Substitutions in a nanobody against the nicotinate dehydrogenase small FeS subunit

The target is the nicotinate dehydrogenase small FeS subunit from Spirochaetota.

Target sequence: MNIEFFLNGNLQRIAITSVQRAFDVLVDQCGIKSLSEICPDSECSNCLILYDGRLVQSYILPAFLLRERHIETIENFTKSKEYGILSAEFDKEGLLSCAYCNNSLMLVAIHLIQRSLSPSWHEISDILASLHCSHIDPRAFADALSKVIQQLPIARKTP

Starting nanobody, numbered sequentially along the chain: QVQLQESGGGLVQAGGSLRLSCTASGRTFSILTMGWFRQAPGKDREFVAAINLSVGNTDNAGSVKGRFTISRDNAKNTVYLQMNSLKPEDTAVYYCAAHPGSYLLFVFDFAYWGQGTQVTVSS

Co-folded model of the target and the binder:
């Protein structure tokens, strides 16, 4: 079965099987390296992507649901100065202590900022609770995110 | 390749309303985000509003919050900007923009741009 989808702004045309998950396609056929880093213990198996702007675990998403969708992985963001600000602040606050969770945690932060310049405590708590990772301090995350938002360029204008 | 065509601009009295439309054509399946920007004479282009075409969530600049509403009609490949309680300072050329991905972290590097439509608000 052949499908088309957009991955980090680029059109992909991929042959898939009925048993594949989005994770399998993105790692094995598209070469997405950030998703191939899976926590050795099952407690940190977060392989998040943005699926038309929504956070989804790529390991549970059937590959055929990629069809005609816009998929974004952390690689889409890592070259931006805004990512550098976010990464530096999260590292400073000790939030990037688990190599297996870091990319998913960064994608959560990106998702929240893209939805709101002032994410509520409720929104932050709910998303972090869904991650099945015991390494995340929700208070530290919220504080770091607030500091990042203050540092981001305010101007919503073309260059 | 996507082409964007704005319409609905014009002259309106302060306190009045206008609705702008932007219709996308070509490879419209490729776009996820559409939005509006504006540029007043002698000023930088500024963000007005954006919408995710799949999920429907929106974002507005603070200066227009509560007055302007972005909406979509996916069947017509069209987004709308409903502008209410217009002020003379809303006078600008309004540009439609489209992007194949999520709304990036406050850096609006949209891939596609319309040619703009003039909105003039008289006092």
């Amino acid at each position: 079965m052949n499908i088309e989808f957009f991955l980090n702004g680029n059109l992909q045309r991929i042959a898939i099987t009925s048993v594949q998950r989005a994770f399998d396609v993105l790692v094995d056929q598209c070469g997405i390296k950030s998703l191939s880093e899976i926590c050795p213990d099952s407690e940190c198996s977060n392989c998040l992507i943005l699926y038309d702007g929504r956070l989804v675990q790529s390991y549970i998403l059937p590959a055929f649901l990629l069809r005609e969708r816009h998929i974004e992985t952390i690689e889409n963001f890592t070259k931006s100065k805004e990512y550098g600000i976010l990464s530096a602040e999260f590292d400073k606050e000790g939030l990037l202590s688990c190599a297996y969770c870091n990319n998913s945690l960064m994608l959560v932060a990106i998702h929240l900022i893209q939805r709101s310049l002032s994410p509520s405590w409720h929104e932050i708590s709910d998303i972090l609770a869904s991650l099945h990772c015991s390494h995340i301090d929700p208070r530290a995350f919220a504080d770091a995110l607030s500091k990042v938002i203050q540092q981001l360029p305010i101007a919503r204008k073309t260059p | 390749q996507v082409q964007l065509q704005e319409s609905g601009g014009g002259l309106v009295q302060a306190g009045g309303s206008l609705r702008l439309s932007c219709t996308a054509s070509g490879r419209t399946f490729s776009i996820l985000t559409m939005g509006w920007f504006r540029q007043a004479p002698g000023k930088d282009r500024e963000f007005v509003a954006a919408i995710n075409l799949s999920v429907g969530n929106t974002d507005n600049a603070g200066s227009v919050k509560g007055r302007f509403t972005i909406s979509r009609d996916n069947a017509k490949n069209t987004v709308y900007l409903q502008m209410n309680s217009l002020k003379p300072e809303d006078t600008a050329v309004y540009y439609c923009a489209a992007h194949p991905g999520s709304y990036l972290l406050f850096v609006f590097d949209f891939a596609y741009w319309g040619q703009g439509t003039q909105v003039t608000v008289s006092s």

All structures and effects described here come from a computer model's assessment of the interface, not from measurement.

The first variant makes two substitutions in the binder's CDR1, S30I and L32V. S30 rests against target F6 and hydrogen bonds through its backbone to H70, while L32 lies against target D52 and H70. If this pair is engineered into the binder, the target is predicted to find it a far looser partner. The model gives no reliable placement, so there are no new contacts to interpret. The starting design remains the parent sequence, on which the next variant is built.

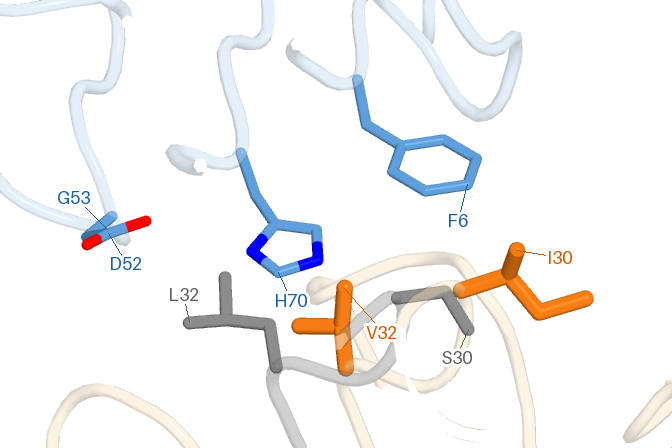
L32V and S30I near target F6, D52 and H70, with old side chains gray, new ones orange and target residues blue. Only one of the repeated predictions is pictured each time, with dashes for its possible hydrogen bonds; the text follows the consensus of the predictions, so the two can differ.

Next come F29M in CDR1 and V55K in CDR2. F29 touches target F6 and E68 and makes a backbone hydrogen bond to H70, and V55 leans on target R54. As long as both are included, the binder is expected to fall far short of the parent sequence. Its position on the target is uncertain. Lysine would bring a positive charge beside an arginine, a possible cause, although the lost aromatic ring may also matter.

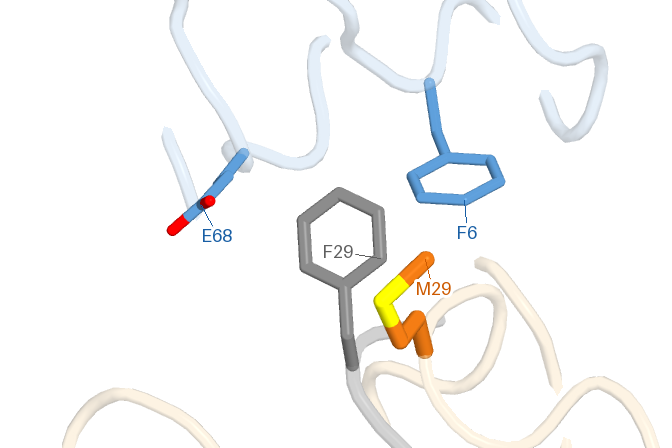
F29M with target F6 and E68.

D59Q in CDR2 is paired with Y103N in CDR3. Both old residues engage target R156, D59 through a salt bridge and Y103 through packing. With this pair, the binder ends up binding better in the prediction. The binder shifts, so that Q59 hydrogen bonds to the backbone of target I113 and Q114 and touches I154, while N103 meets Q114. Binder F47, G62 and L105 also reach I154, though contacts with target E68 and L152 go. Glutamine can donate a hydrogen bond to a backbone carbonyl, as aspartate normally cannot, which may favor this arrangement. Both substitutions enter the parent sequence.

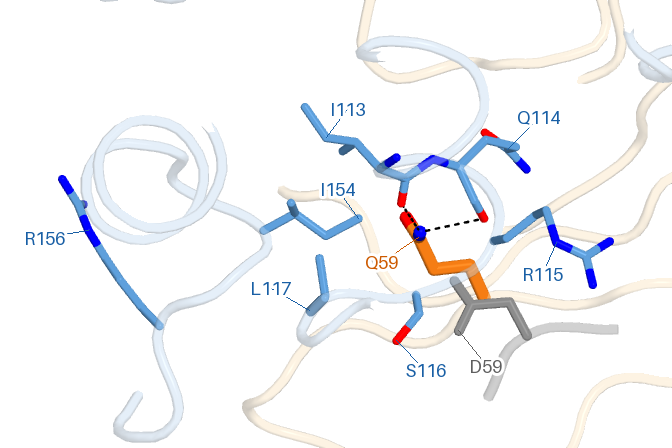
D59Q with target I113, Q114, I154 and R156.

The following variant combines I31N, L32I, S102T and V107L. Binder I31 only grazes target H70, L32 sits against D52 and H70, and V107 contacts F77. S102 hydrogen bonds to target E72 through side chain and backbone, and to Q114 through its backbone. With these four in place, the binder plausibly binds much worse, according to the model. No dependable complex emerges and the cause is unresolved, but three of the four substitutions are conservative, a reminder that similar chemistry is no guarantee of a similar fit.

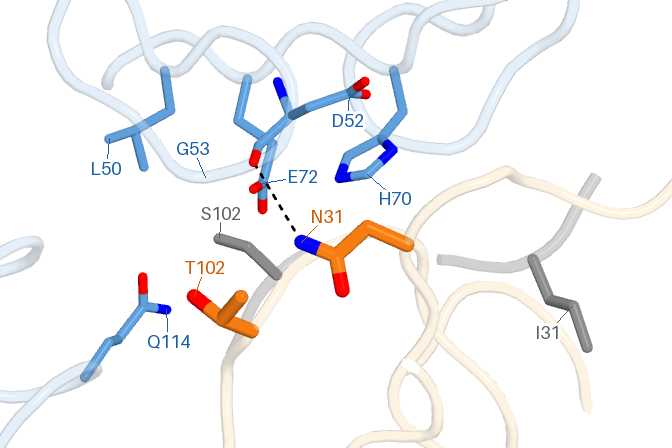
S102T and I31N with target H70, E72 and Q114.

S30E and I31S alter neighboring CDR1 residues, the first in contact with target F6 and H70, the second at the fringe of H70. For the binder in complex with the target, this is predicted to be a strongly affinity-reducing change. The model cannot settle on a placement. A charge beside the F6 ring may be unwelcome, or I31 may help shape the loop. The parent sequence stays as it is.

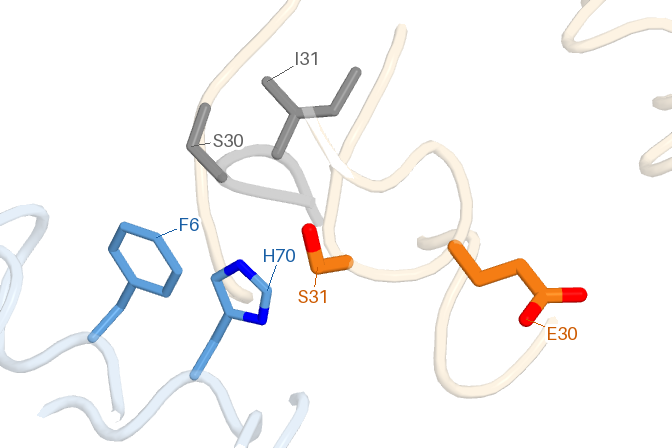
S30E and I31S laid onto the parent's pose, near target F6 and H70.

N57D in CDR2 comes with P100I in CDR3. N57 hardly reaches target Q114, and P100 lies against target G9. When you put these into the binder, predicted affinity rises. In a shifted pose, D57 forms a salt bridge with target R54, and I100 covers F6 as well as G9. Binder D44, R45 and N103 pick up target A155, R156 and F77 respectively, while G62 and L105 leave I154. Charge pairing and added nonpolar contact are both reasonable explanations. This variant becomes the parent sequence.

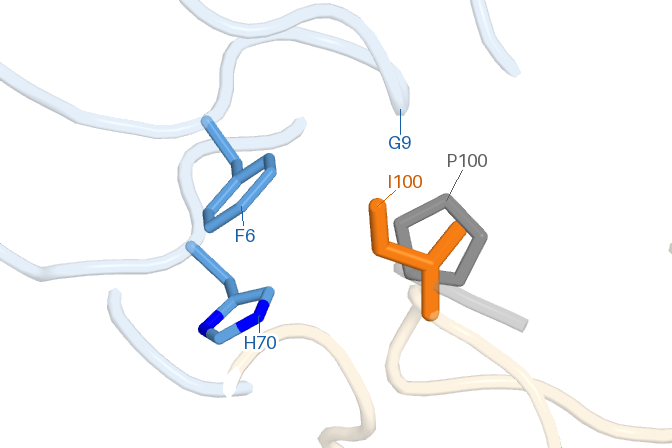
P100I with target F6, G9 and H70.

V55I enlarges the residue on target R54, and I100P returns proline to the position touching target F6 and G9. If these are engineered into the binder, the target is expected to find it an essentially unchanged partner. I55 still meets R54, while P100 keeps only G9. The pose moves again, gaining hydrogen bonds from binder F29 to H70 and S102 to Q114, and losing the D44 and R45 contacts and a hydrogen bond from N103 to Q114. Isoleucine at 100 thus seems dispensable, at least alongside I55. The parent sequence keeps V55 and I100.

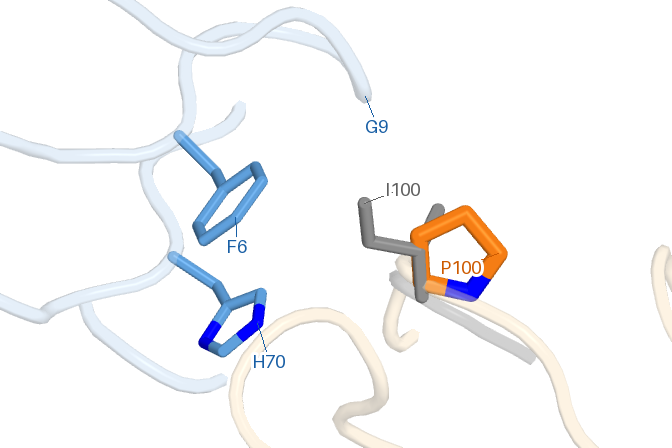
I100P with target F6, G9 and H70.

L32F is tried with L104S. L32 contacts target D52 and H70, and L104 in CDR3 makes backbone hydrogen bonds to target Q114 and R156. As long as this pair is included, the binder is predicted to underperform the parent sequence by a wide margin. No convincing pose is found. Serine could make the same backbone bonds, so crowding at 32 or lost hydrophobic bulk at 104 may be responsible.

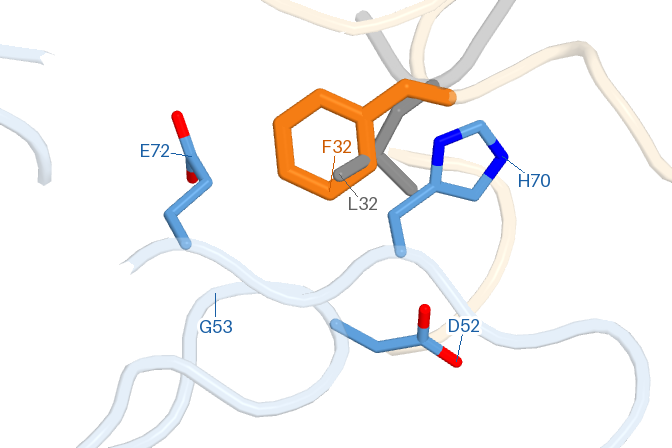
L32F with target D52, G53, H70 and E72.

The next variant carries S54L, D57L, G101D and L104W. Binder S54 hydrogen bonds to target D52, D57 pairs with R54, G101 brushes E72, and the L104 backbone binds Q114 and R156. With this set, the binder ends up with much worse predicted binding. The complex is too uncertain to read, but leucines can supply neither the hydroxyl nor the charge of the residues they replace, and D101 would put an acid near an acid. None is carried forward.

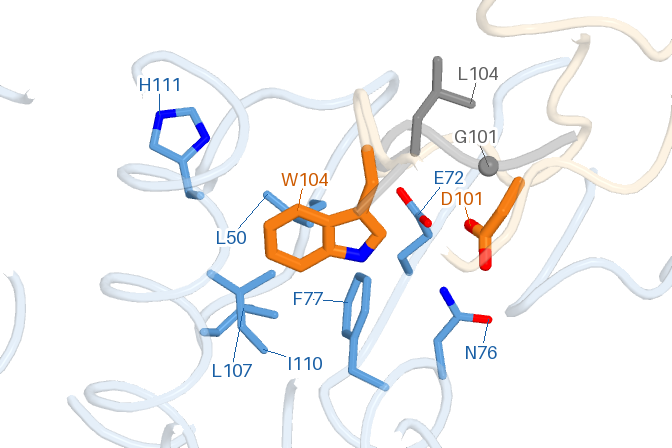
L104W and G101D laid onto the parent's pose, near target E72, F77 and I110.

G101E and F108K both fall in CDR3, where G101 has only a glancing contact with target E72 and F108 rests on target K79. With these in place, the model suggests that the binder binds far worse. E101 presses against E72, and K108 holds no lasting contact. Binder N103 loses its F77 contact and Q114 hydrogen bond, and D44 leaves A155, although S102 gains a bond to Q114. Each substitution puts a charge where a like charge is nearby, so repulsion is a likely contributor.

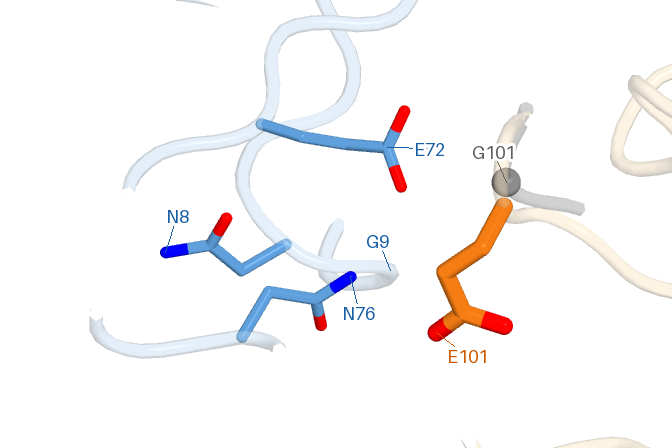
G101E with target N8, G9, E72 and N76.

V55I, D57N, Q59D and F110W follow. Binder V55 and D57 engage target R54, Q59 hydrogen bonds to the Q114 backbone and touches Q114 and R115, and F110 contacts P159. For the complex, this variant is computed to be a large affinity-reducing change. It yields no trustworthy pose. D57N and Q59D each undo part of an earlier improving pair, making them the natural suspects, though F110W cannot be excluded.

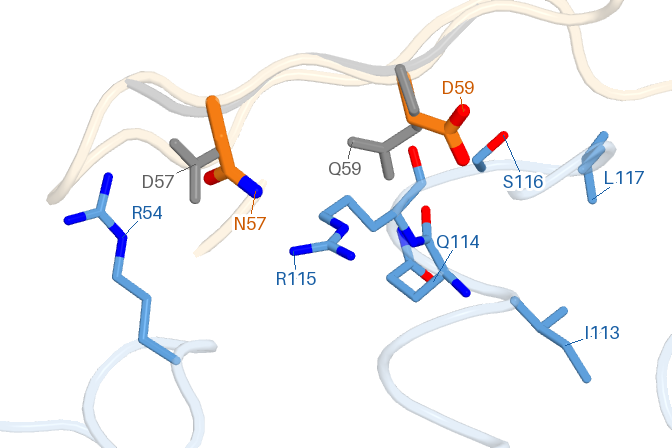
Q59D and D57N laid onto the parent's pose, near target R54, Q114 and R115.

L32Y puts a ring where leucine meets target D52 and H70, and V55G removes the side chain resting on target R54. When you put both into the binder, predicted affinity falls sharply. The model is unsure where the binder sits. Extra bulk at one site and a gap at the other could each disturb the fit, and the parent sequence is retained.

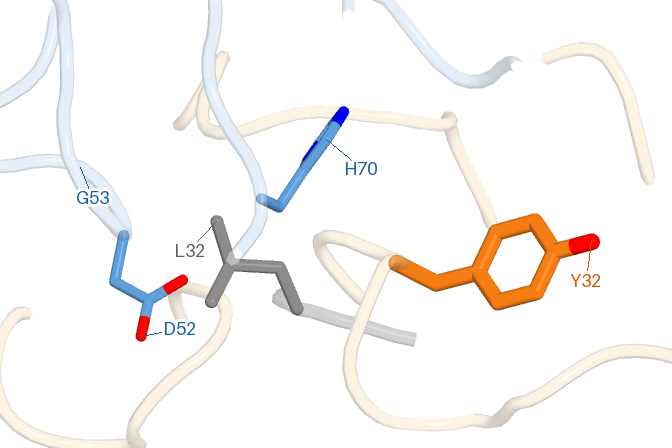
L32Y with target D52, G53 and H70.

V55I and I100P return, now with L104I and L105I. V55 touches target R54 and I100 touches F6 and G9. The backbones of both leucines hydrogen bond to target R156, and that of L104 also to Q114. If all four are engineered into the binder, the target is predicted to find it a tighter partner. I104 keeps the Q114 bond and packs against target I154, while I105 contacts I113 and I154. I55 stays on R54, P100 keeps G9, and binder F29 gains a backbone bond to H70. The D57 salt bridge and the D44 and R45 contacts disappear. Since V55I and I100P together were neutral, the gain points to the pair at 104 and 105, whose branched side chains may fit the target's isoleucines better. All four join the parent sequence.

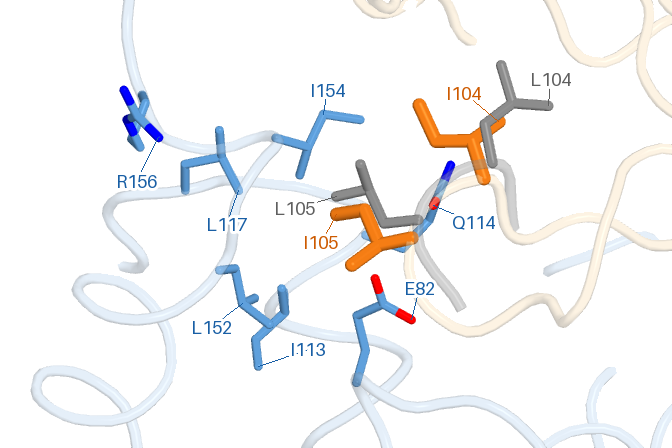
L105I and L104I with target I113, Q114 and I154.

N103Y and I105L restore two starting residues. N103 lies against target F77 and Q114, and I105 against I113 and I154. As long as these are included, the binder is expected to underperform the parent sequence. Y103 and L105 touch the same partners, and binder Q59 loses its packing against Q114. The contacts explain little here, though side-chain shape may matter even when the neighbors stay the same. N103 and I105 are kept.

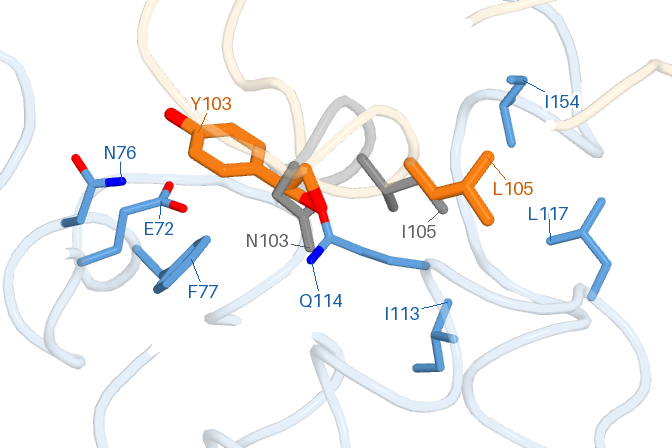
N103Y and I105L with target F77, I113, Q114 and I154.

L32Y is now paired with V107K. L32 sits on target D52 and H70, while V107 just skims target S80. With this pair, the binder ends up binding much worse in the model. Y32 keeps those contacts and adds hydrogen bonds to the backbone of target D52 and G53, and K107 remains peripheral. Binder P100 and F106 gain contacts, but N52 and S54 lose their hydrogen bonds to target D52. The larger ring may displace CDR2, so that its new bonds come at the expense of existing ones.

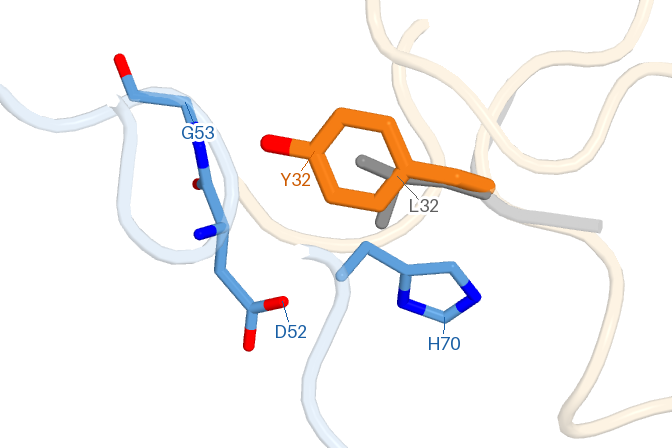
L32Y beside target D52, G53 and H70.

I31T and G101Y change residues that scarcely touch target H70 and E72, respectively. With both in place, the binder plausibly binds far worse, going by the prediction. No clear pose results. Position 101 has now been tried with aspartate, glutamate and tyrosine, always in failing combinations, which hints that the loop needs glycine's small size or flexibility.

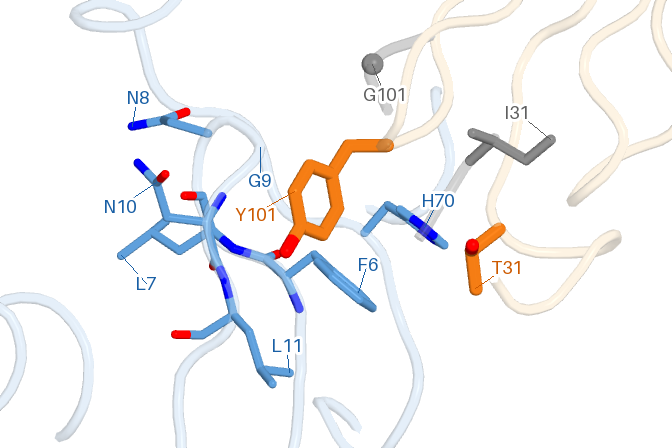
G101Y and I31T laid onto the parent's pose, near target F6, N8, G9 and H70.

Another variant brings together F29N, L32F, I55A and S102A. Binder F29 engages target F6 and H70, L32 touches D52 and H70, I55 rests on R54, and S102 hydrogen bonds to E72 and Q114. For the complex, this is modelled as a strongly affinity-reducing change. N29 and F32 keep their partners, but A55 loses R54 and A102 retains only its backbone bond to E72. Binder F106 and F108 gain contacts with target S80 and K79. As in the variant with Y32 and K107, binder N52 and S54 let go of target D52, again suggesting that a ring at 32 disturbs CDR2.

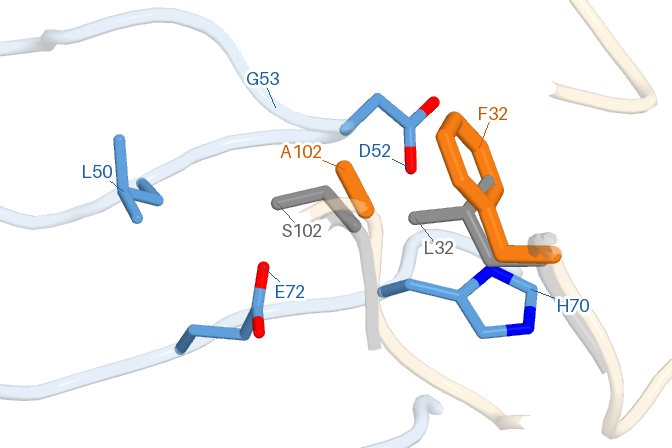
S102A and L32F with target D52, H70 and E72.

L32Y, I55S, N103Y and I105A span all three CDRs. L32 contacts target D52 and H70, I55 contacts R54, N103 contacts F77 and Q114, and I105 contacts I113 and I154. When you put these into the binder, predicted affinity drops steeply. The model offers no credible placement. Two rings are added and two hydrophobic side chains cut back, and any of these could contribute. The parent sequence stands.

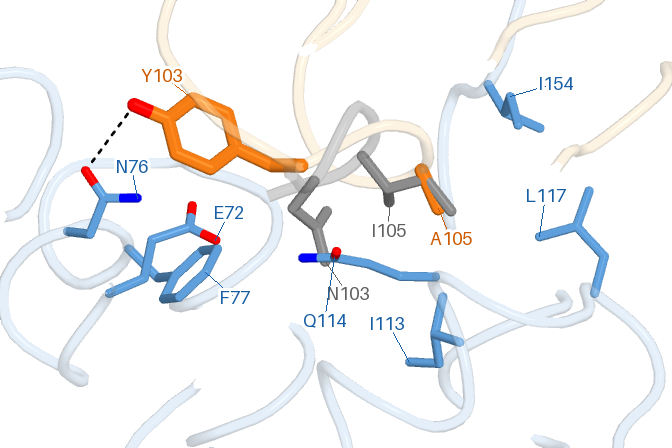
N103Y and I105A with target F77, I113, Q114 and I154.

The best design overall differs from the start by V55I, N57D, D59Q, Y103N, L104I and L105I. It is predicted to bind far better than the starting nanobody, with a confidently modelled interface.

Final sequence: QVQLQESGGGLVQAGGSLRLSCTASGRTFSILTMGWFRQAPGKDREFVAAINLSIGDTQNAGSVKGRFTISRDNAKNTVYLQMNSLKPEDTAVYYCAAHPGSNIIFVFDFAYWGQGTQVTVSS

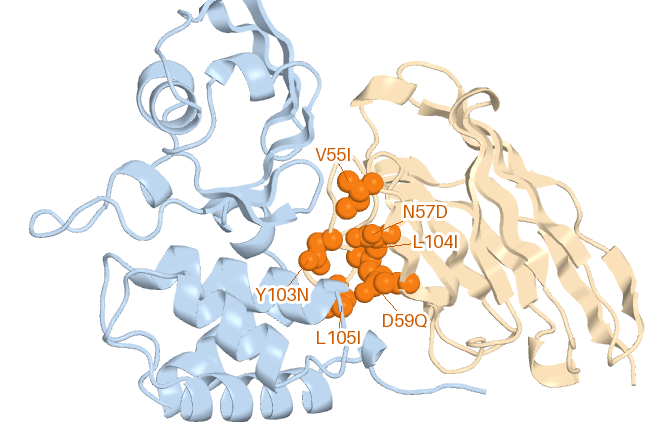
The final complex, with the target pale blue, the binder pale orange and side chains that differ from the start as orange spheres.

On the target's helical face, the predictions favor hydrophobic CDR3 side chains. Binder I104 and I105, helped by framework F47, cover target I154, with I105 also on I113. Binder F106, never varied, lies among target F77, E82, Y83, L86, I110 and I113. Around target Q114, the favored residues are neutral and polar, namely Q59 and N103, with S102 also hydrogen bonding to target E72.

Along the target's strands and adjoining loops, the predictions favor keeping binder F29 and S30 against F6, leucine at 32 against D52 and H70, and N52 and S54 as hydrogen-bond partners for D52. Valine or isoleucine suits position 55 beside target R54, and proline or isoleucine suits position 100 beside G9. Binder D57 arrived with an improvement, but its salt bridge is absent from the final model.

The predictions argue against rings at 32, replacing G101, shrinking 55, 104 or 105, and placing like charges beside target R54, E72 or K79. Because every variant changes several residues, these preferences are inferences from combinations, with no substitution tested alone.